Scientist: The target is a type II toxin-antitoxin system PemK/MazF family toxin from Burkholderia.

Target sequence: MTMINWWESVARGDIVWCWFPNVPSMDRPAKPRPAFVMKVYPPVNDYSGNRVMVAYGTSKTTMRYPWDVIISPYVWVDTGLATVTRFDFTQRVAMPFTDQWFAVPDWNSRATTPILGRAPIDDPAFAADLTRAIGAGSAKMKADDAAAAAKAASSGSS

Starting binder: MKRKTKRYRAEDFNGRPTIVTVFYTIDEETGEISNVWVRARDADGDIVYLYIPDVKTLDELYEKLKYFREGYIYFRLDEPIEEVEID

The two are predicted to dock like this:
């Protein structure tokens, strides 16, 4: 039996337990939360492990923006989520998949990895929803950049 | 300790103009920095907030970021645009 380092097995579509920084200040959070793995970047060196891009997860689901995906663990049983969760694709962070930024959930005595479960990324309706949310998130982030650039130009030149 | 944001004009993976934003906490008495992140585009063009480990001073940070290449994220910094404090 081959021992697989769980830190190396993370994949797009995984839901992970994450010390997700507070966007946009990037301050360290008071508690971990679920996050959606968007991409896995290759390691910088043999000892660094993969870097993962994750999107913010929250149990606050009364807000519904074009860049959000809502996942219900009562519909999708393999997610490992405790409750209906909104993932916000304007909040995307990347860091090494290590215990600095990821945690084994302490509320599950049998858990051995930060990986809670998987989102239904192969489901066509979910995949379409995800594509829409990522695109809307990218558009929002680009609009924020354009607004910041316009503000800087008018302050500096006026 | 203060939390700072600094924006730079830069060139992305394809040599195209882009903006890179740098976030750090600084102890203004010692000049030491911590909790360093950049907001930049990856090779696919997706904007991400990337953690930058093991940087203690602004000079070290600038040297690390001026020709940045780590995995699918790389850019070349040019001139700063503005510095803003984050609440």
């Amino acid at each position: 039996m081959t021992m697989i380092n769980w830190w190396e097995s993370v994949a797009r579509g995984d839901i992970v337990w994450c010390w997700f920084p507070n966007v946009p200040s990037m301050d360290r959070p008071a508690k971990p939360r679920p996050a959606f793995v968007m991409k896995v970047y290759p390691p910088v060196n043999d000892y660094s492990g993969n870097r993962v891009m994750v999107a913010y997860g929250t149990s606050k689901t009364t807000m519904r923006y074009p860049w959000d995906v809502i996942i219900s663990p009562y519909v999708w049983v393999d997610t490992g989520l405790a409750t209906v969760t909104r993932f916000d694709f304007t909040q995307r962070v990347a860091m090494p998949f290590t215990d600095q930024w990821f945690a084994v959930p302490d509320w599950n005595s049998r858990a051995t990895t930060p990986i809670l479960g998987r989102a239904p990324i192969d489901d066509p309706a979910f995949a379409a929803d995800l594509t829409r949310a990522i695109g809307a998130g990218s558009a929002k982030m680009k609009a924020d950049d354009a607004a910041a650039a316009a503000k800087a130009a008018s302050s500096g030149s006026s | 300790m203060k939390r700072k944001t600094k924006r730079y004009r830069a060139e992305d993976f394809n040599g195209r103009p882009t903006i890179v934003t740098v976030f750090y906490t600084i102890d203004e008495e010692t000049g030491e920095i911590s909790n360093v992140w950049v907001r930049a585009r990856d090779a696919d063009g997706d904007i991400v907030y990337l953690y930058i480990p093991d940087v203690k001073t602004l000079d070290e940070l600038y040297e690390k970021l001026k020709y940045f290449r780590e995995g699918y994220i790389y850019f070349r910094l040019d001139e700063p645009i503005e510095e803003v404090e984050i609440d």

Colleague: All structures and binding effects here are computed, not measured.

Scientist: What does Y51F do in the binder?

Colleague: Predicted affinity holds steady. The strand residue loses its hydrogen bond to target Q100 but keeps its backbone pairing with A94 and its packing against M95 and W101, so the hydroxyl seems dispensable.

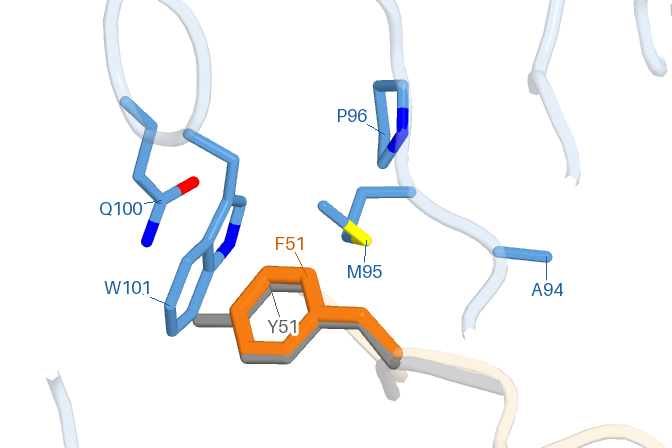
Y51F beside target M95, Q100 and W101, with the old side chain gray, the new one orange and target residues blue. In every panel, a dashed line is a polar contact in that particular model; the discussion ignores those that don't recur across predictions.

Scientist: And E82Y?

Colleague: There is no real change in predicted affinity. The glutamate only grazes target A152, and the tyrosine finds no lasting partner.

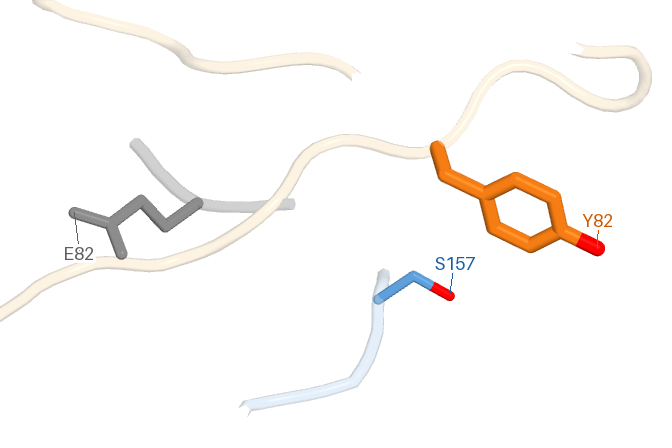
E82Y near target S157, with the old binder overlaid on the new pose.

Scientist: What about R39H with D87S?

Colleague: Predicted affinity falls. Binder R39 forms a salt bridge from its strand to D145 on a target helix, whereas the shorter, mostly neutral histidine only brushes M141 and D145. Position 87 is off the interface either way, so the lost bridge is the likelier cause.

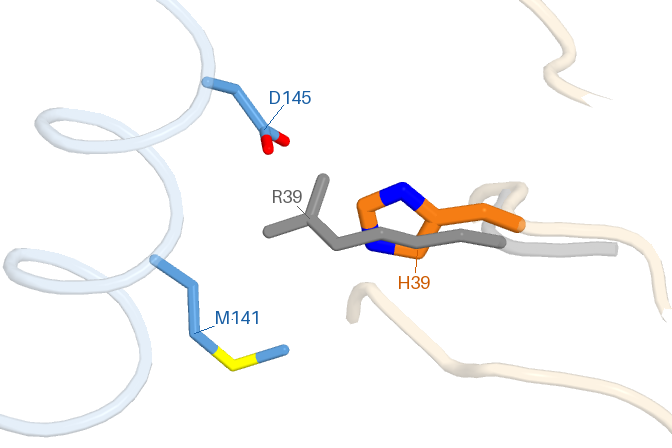
R39H near target M141 and D145.

Scientist: How does V48E with P53D fare?

Colleague: Predicted affinity falls sharply. Binder V48 lies against target M53, V93 and A94. Glutamate keeps M53 and hydrogen-bonds to Y41 but loses the other two, and binder D46 loses its salt bridge to target K39. A charge probably suits this hydrophobic patch poorly, though P53D, at the interface's edge, may contribute.

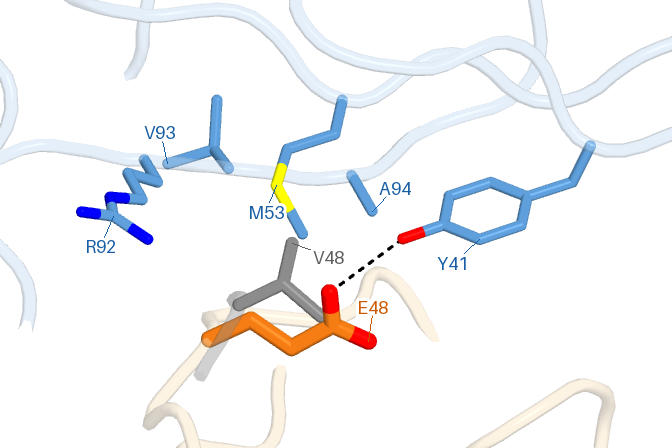
V48E among target Y41, M53, V93 and A94.

Scientist: What happens with R7E and R39G?

Colleague: This brings a large fall in predicted affinity, and the complex is too uncertain to read contacts from. Glycine cannot bridge to target D145, and glutamate at position 7, where arginine skims D145 and A148, might repel that acid. Both explanations are tentative.

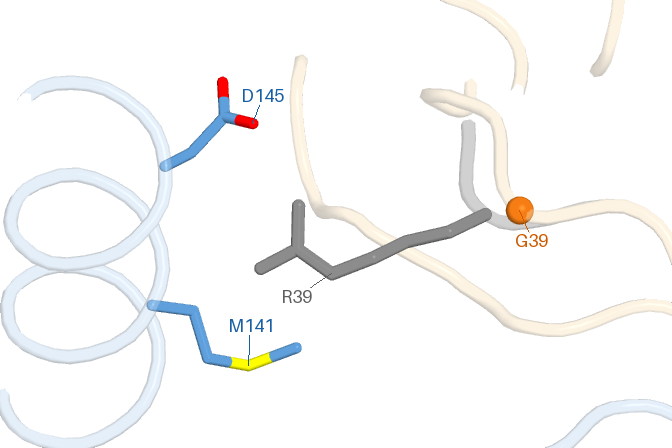
R39G with target M141 and D145.

Scientist: And F23Y?

Colleague: Predicted affinity stays level. Either ring rests against M26 in a target loop, and the hydroxyl adds no contact.

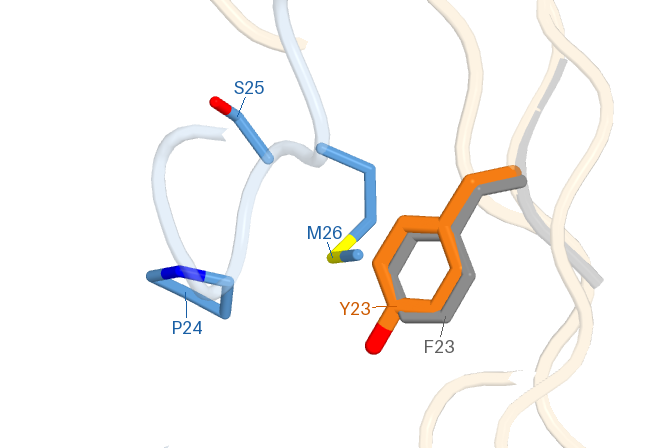
F23Y beside target P24, S25 and M26.

Scientist: What comes of D42F with Y72F?

Colleague: The pair leaves predicted affinity about the same. Binder D42 gives up a salt bridge to target K39 and a hydrogen bond to Y41, while its replacement meets M53. F72 keeps target Y41 but loses P42. New polar contacts, including binder R41 to target D145, may offset the losses.

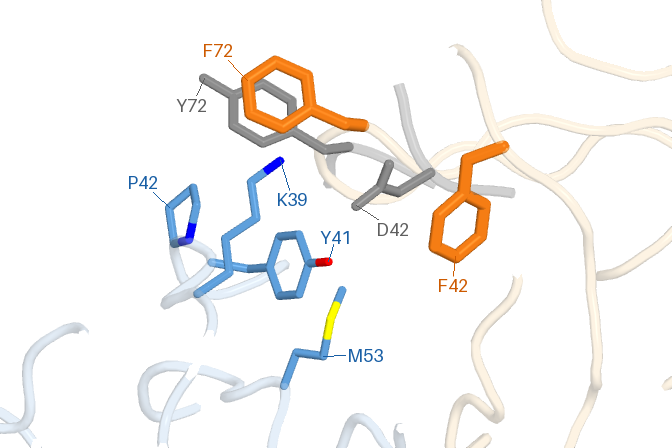
D42F and Y72F near target K39, Y41, P42 and M53.

Scientist: How about N35H with Y51W?

Colleague: Predicted affinity falls. Binder N35, in a loop, hydrogen-bonds to the backbone of target M26, and histidine does not. Tryptophan reaches target P96 but drops the Q100 hydrogen bond. Since Y51F tolerates that loss, I suspect N35H or the larger ring's bulk.

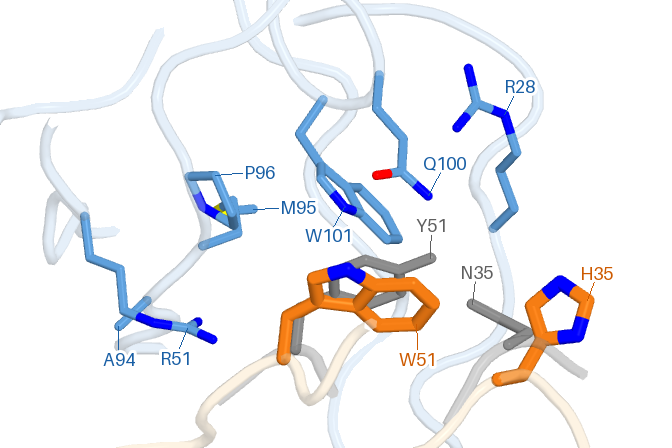
N35H and Y51W with target R28, M95, P96, Q100 and W101.

Scientist: What do R69D and Y72I do?

Colleague: Predicted affinity rises, and this variant becomes the template. In the binder loop, I72 contacts target Y41 and R51, where tyrosine met Y41 and P42. Position 69 makes no lasting contact, though an acid there might suit the positive charge of target R51. Some other contacts disappear, and neither substitution can take sole credit.

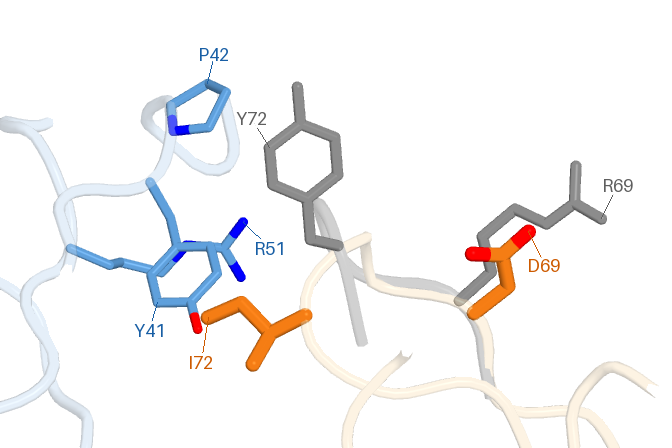
Y72I and R69D with target Y41, P42 and R51.

Scientist: On that template, what about R41K with Y49W?

Colleague: Predicted affinity hardly moves. Lysine loses the salt bridge that binder R41 makes here with target D145. Tryptophan, like tyrosine, covers target V23, M26 and V93 and keeps the backbone hydrogen bonds to R92 and A94.

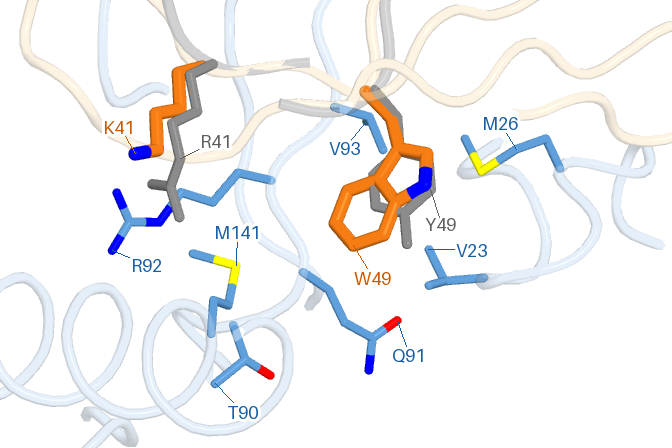
Y49W and R41K with target V23, M26, V93 and M141.

Scientist: And I47V with Y49A?

Colleague: Predicted affinity is essentially unchanged. Valine still touches target M141. Alanine abandons the ring's hydrophobic contacts yet still pairs with target R92 and A94, suggesting that position 49 contributes mainly through its backbone.

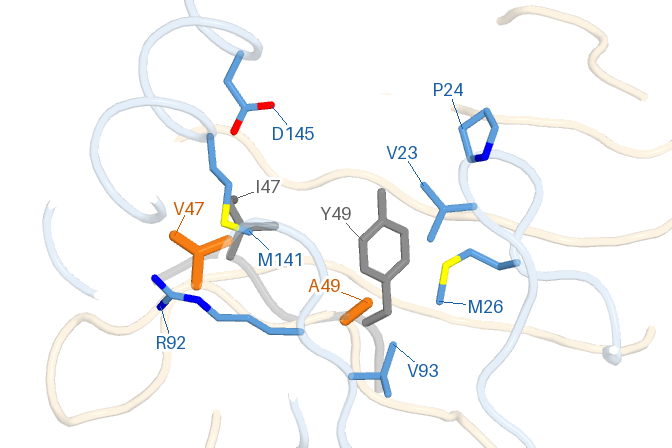
Y49A and I47V with target V23, M26, R92, V93 and M141.

Scientist: What does R39D do alone?

Colleague: It lowers predicted affinity. The salt bridge to target D145 disappears, and binder I72 also loses target R51. An acid cannot pair with another acid, and this single substitution supports the idea that the earlier variants at position 39 miss the arginine.

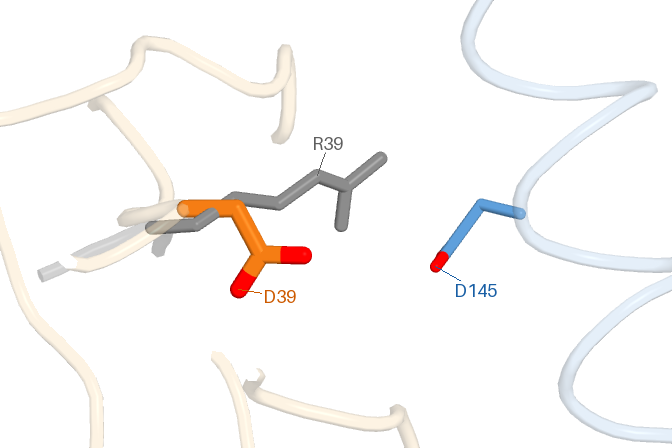
R39D near target D145.

Scientist: And I19L?

Colleague: Predicted affinity stays put. Isoleucine makes no lasting contact from this strand, and leucine only skims target D145 and A148.

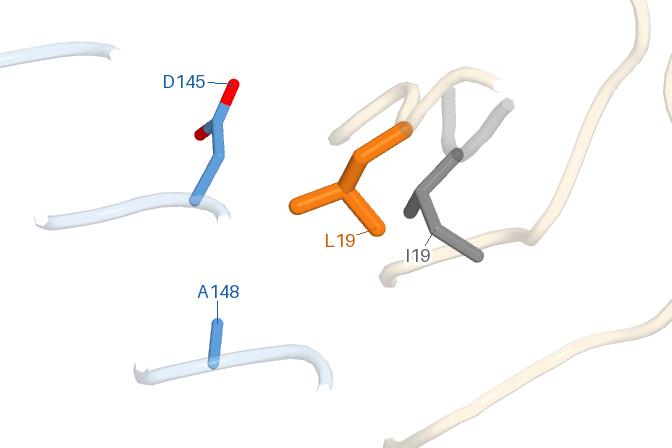
I19L near target D145 and A148.

Scientist: How do F23L and R41L fare together?

Colleague: They make little difference to predicted affinity. Leucine at 23 still meets target M26, so a ring seems unnecessary. Position 41 again loses its bridge to target D145 without evident cost, while binder I47 gains contact with target K142.

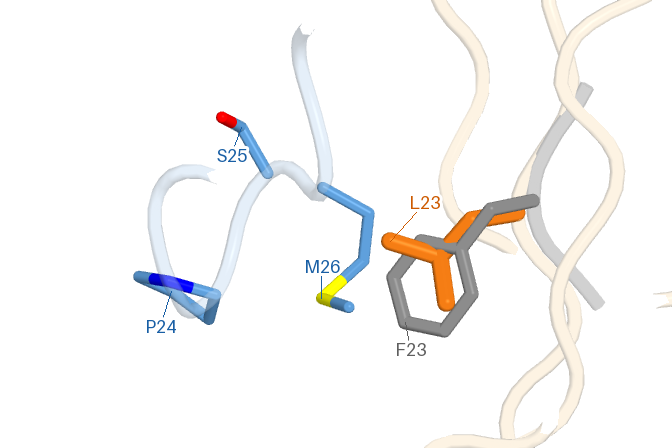
F23L beside target P24, S25 and M26.

Scientist: What about P80L?

Colleague: Predicted affinity rises, making this the new template. Neither residue at this loop position engages the target, but binder R7 now lies against target A148, binder I19 against D145, and binder R39 hydrogen-bonds to the M141 backbone. Removing proline's constraint may let the binder settle against the helix, though the contacts don't show how.

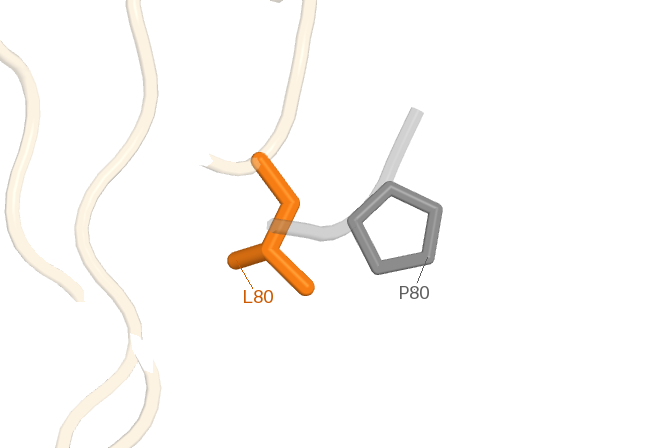
P80L, with no target residue close enough to be drawn.

Scientist: And L50I?

Colleague: Predicted affinity falls. Leucine sits against target A94, while isoleucine only grazes A94 and R51, and binder I72 loses target R51. Branching next to the backbone may fit poorly in the middle of this paired strand.

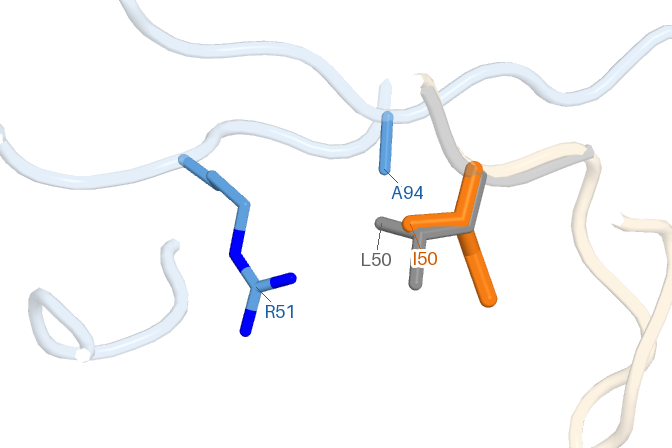
L50I near target R51 and A94.

Scientist: What happens with R3H and E70D?

Colleague: Predicted affinity rises, and the template takes both. H3 hydrogen-bonds to target D27, replacing arginine's salt bridge there and its bond to the S25 backbone. D70 keeps the salt bridge to target R51 and adds a hydrogen bond involving the backbone, perhaps because the shorter acid draws the loop closer. Binder R9 also reaches the backbone of target A149. Either substitution could be responsible.

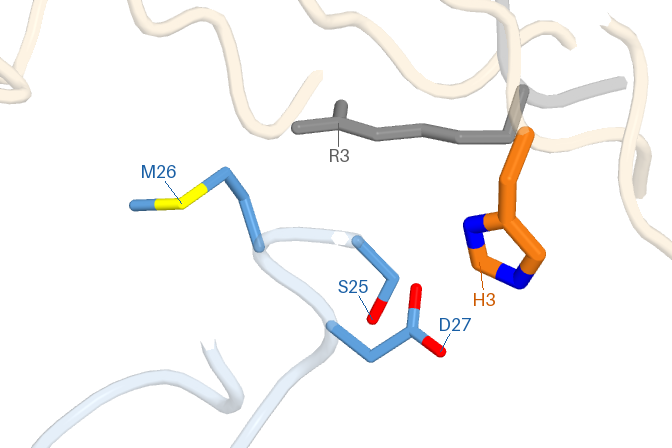
R3H beside target S25, M26 and D27.

Scientist: And H3K with R39I?

Colleague: Predicted affinity falls. Lysine forms a salt bridge with target D27, but isoleucine loses arginine's hold on target M141 and D145. Binder R7, R9 and I19 also let go of that helix. Given R39D, losing the arginine is the likelier cause.

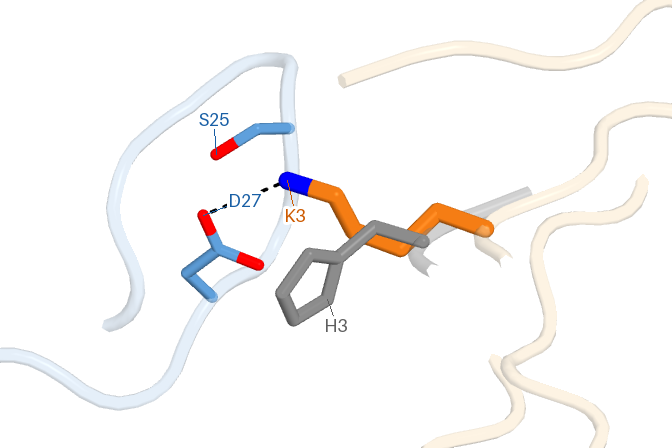
H3K near target S25 and D27.

Scientist: Which design is best overall?

Colleague: The template carrying R3H, R69D, E70D, Y72I and P80L. Its predicted affinity is far above the starting binder's, and its modelled interface is confident.

Final binder: MKHKTKRYRAEDFNGRPTIVTVFYTIDEETGEISNVWVRARDADGDIVYLYIPDVKTLDELYEKLKYFDDGIIYFRLDELIEEVEID

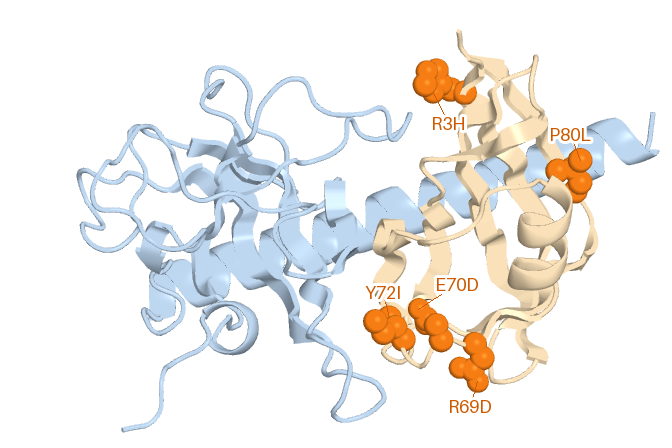
The final complex, with the target pale blue, the binder pale orange and side chains that differ from the start as orange spheres.

Scientist: So what does this target want from a binder?

Colleague: The predictions favor a strand whose backbone pairs with target R92 and A94 through binder positions 49 and 51. Along it, they favor a small hydrophobic residue at 48, leucine at 50, and tyrosine or phenylalanine at 51. Binder W37 covers target P21, M26, V93 and W101, though no variant tests it.

Around that strand, they favor arginine at binder 39 for target D145, aspartate at 70 for target R51, and isoleucine at 72 against target Y41. Histidine at 3 and asparagine at 35 hold the target's M26 and D27, and binder acids at 42, 44 and 46 face target K39. The evidence for 3, 35, 70 and 72 comes from paired substitutions. Leucine at 80 appears to help indirectly, while the side chains at 23, 41, 47 and 49 tolerate the changes tried.

The predictions argue against replacing binder R39 or putting isoleucine at 50 and, less certainly, against a charge at 48 or combining histidine at 35 with tryptophan at 51.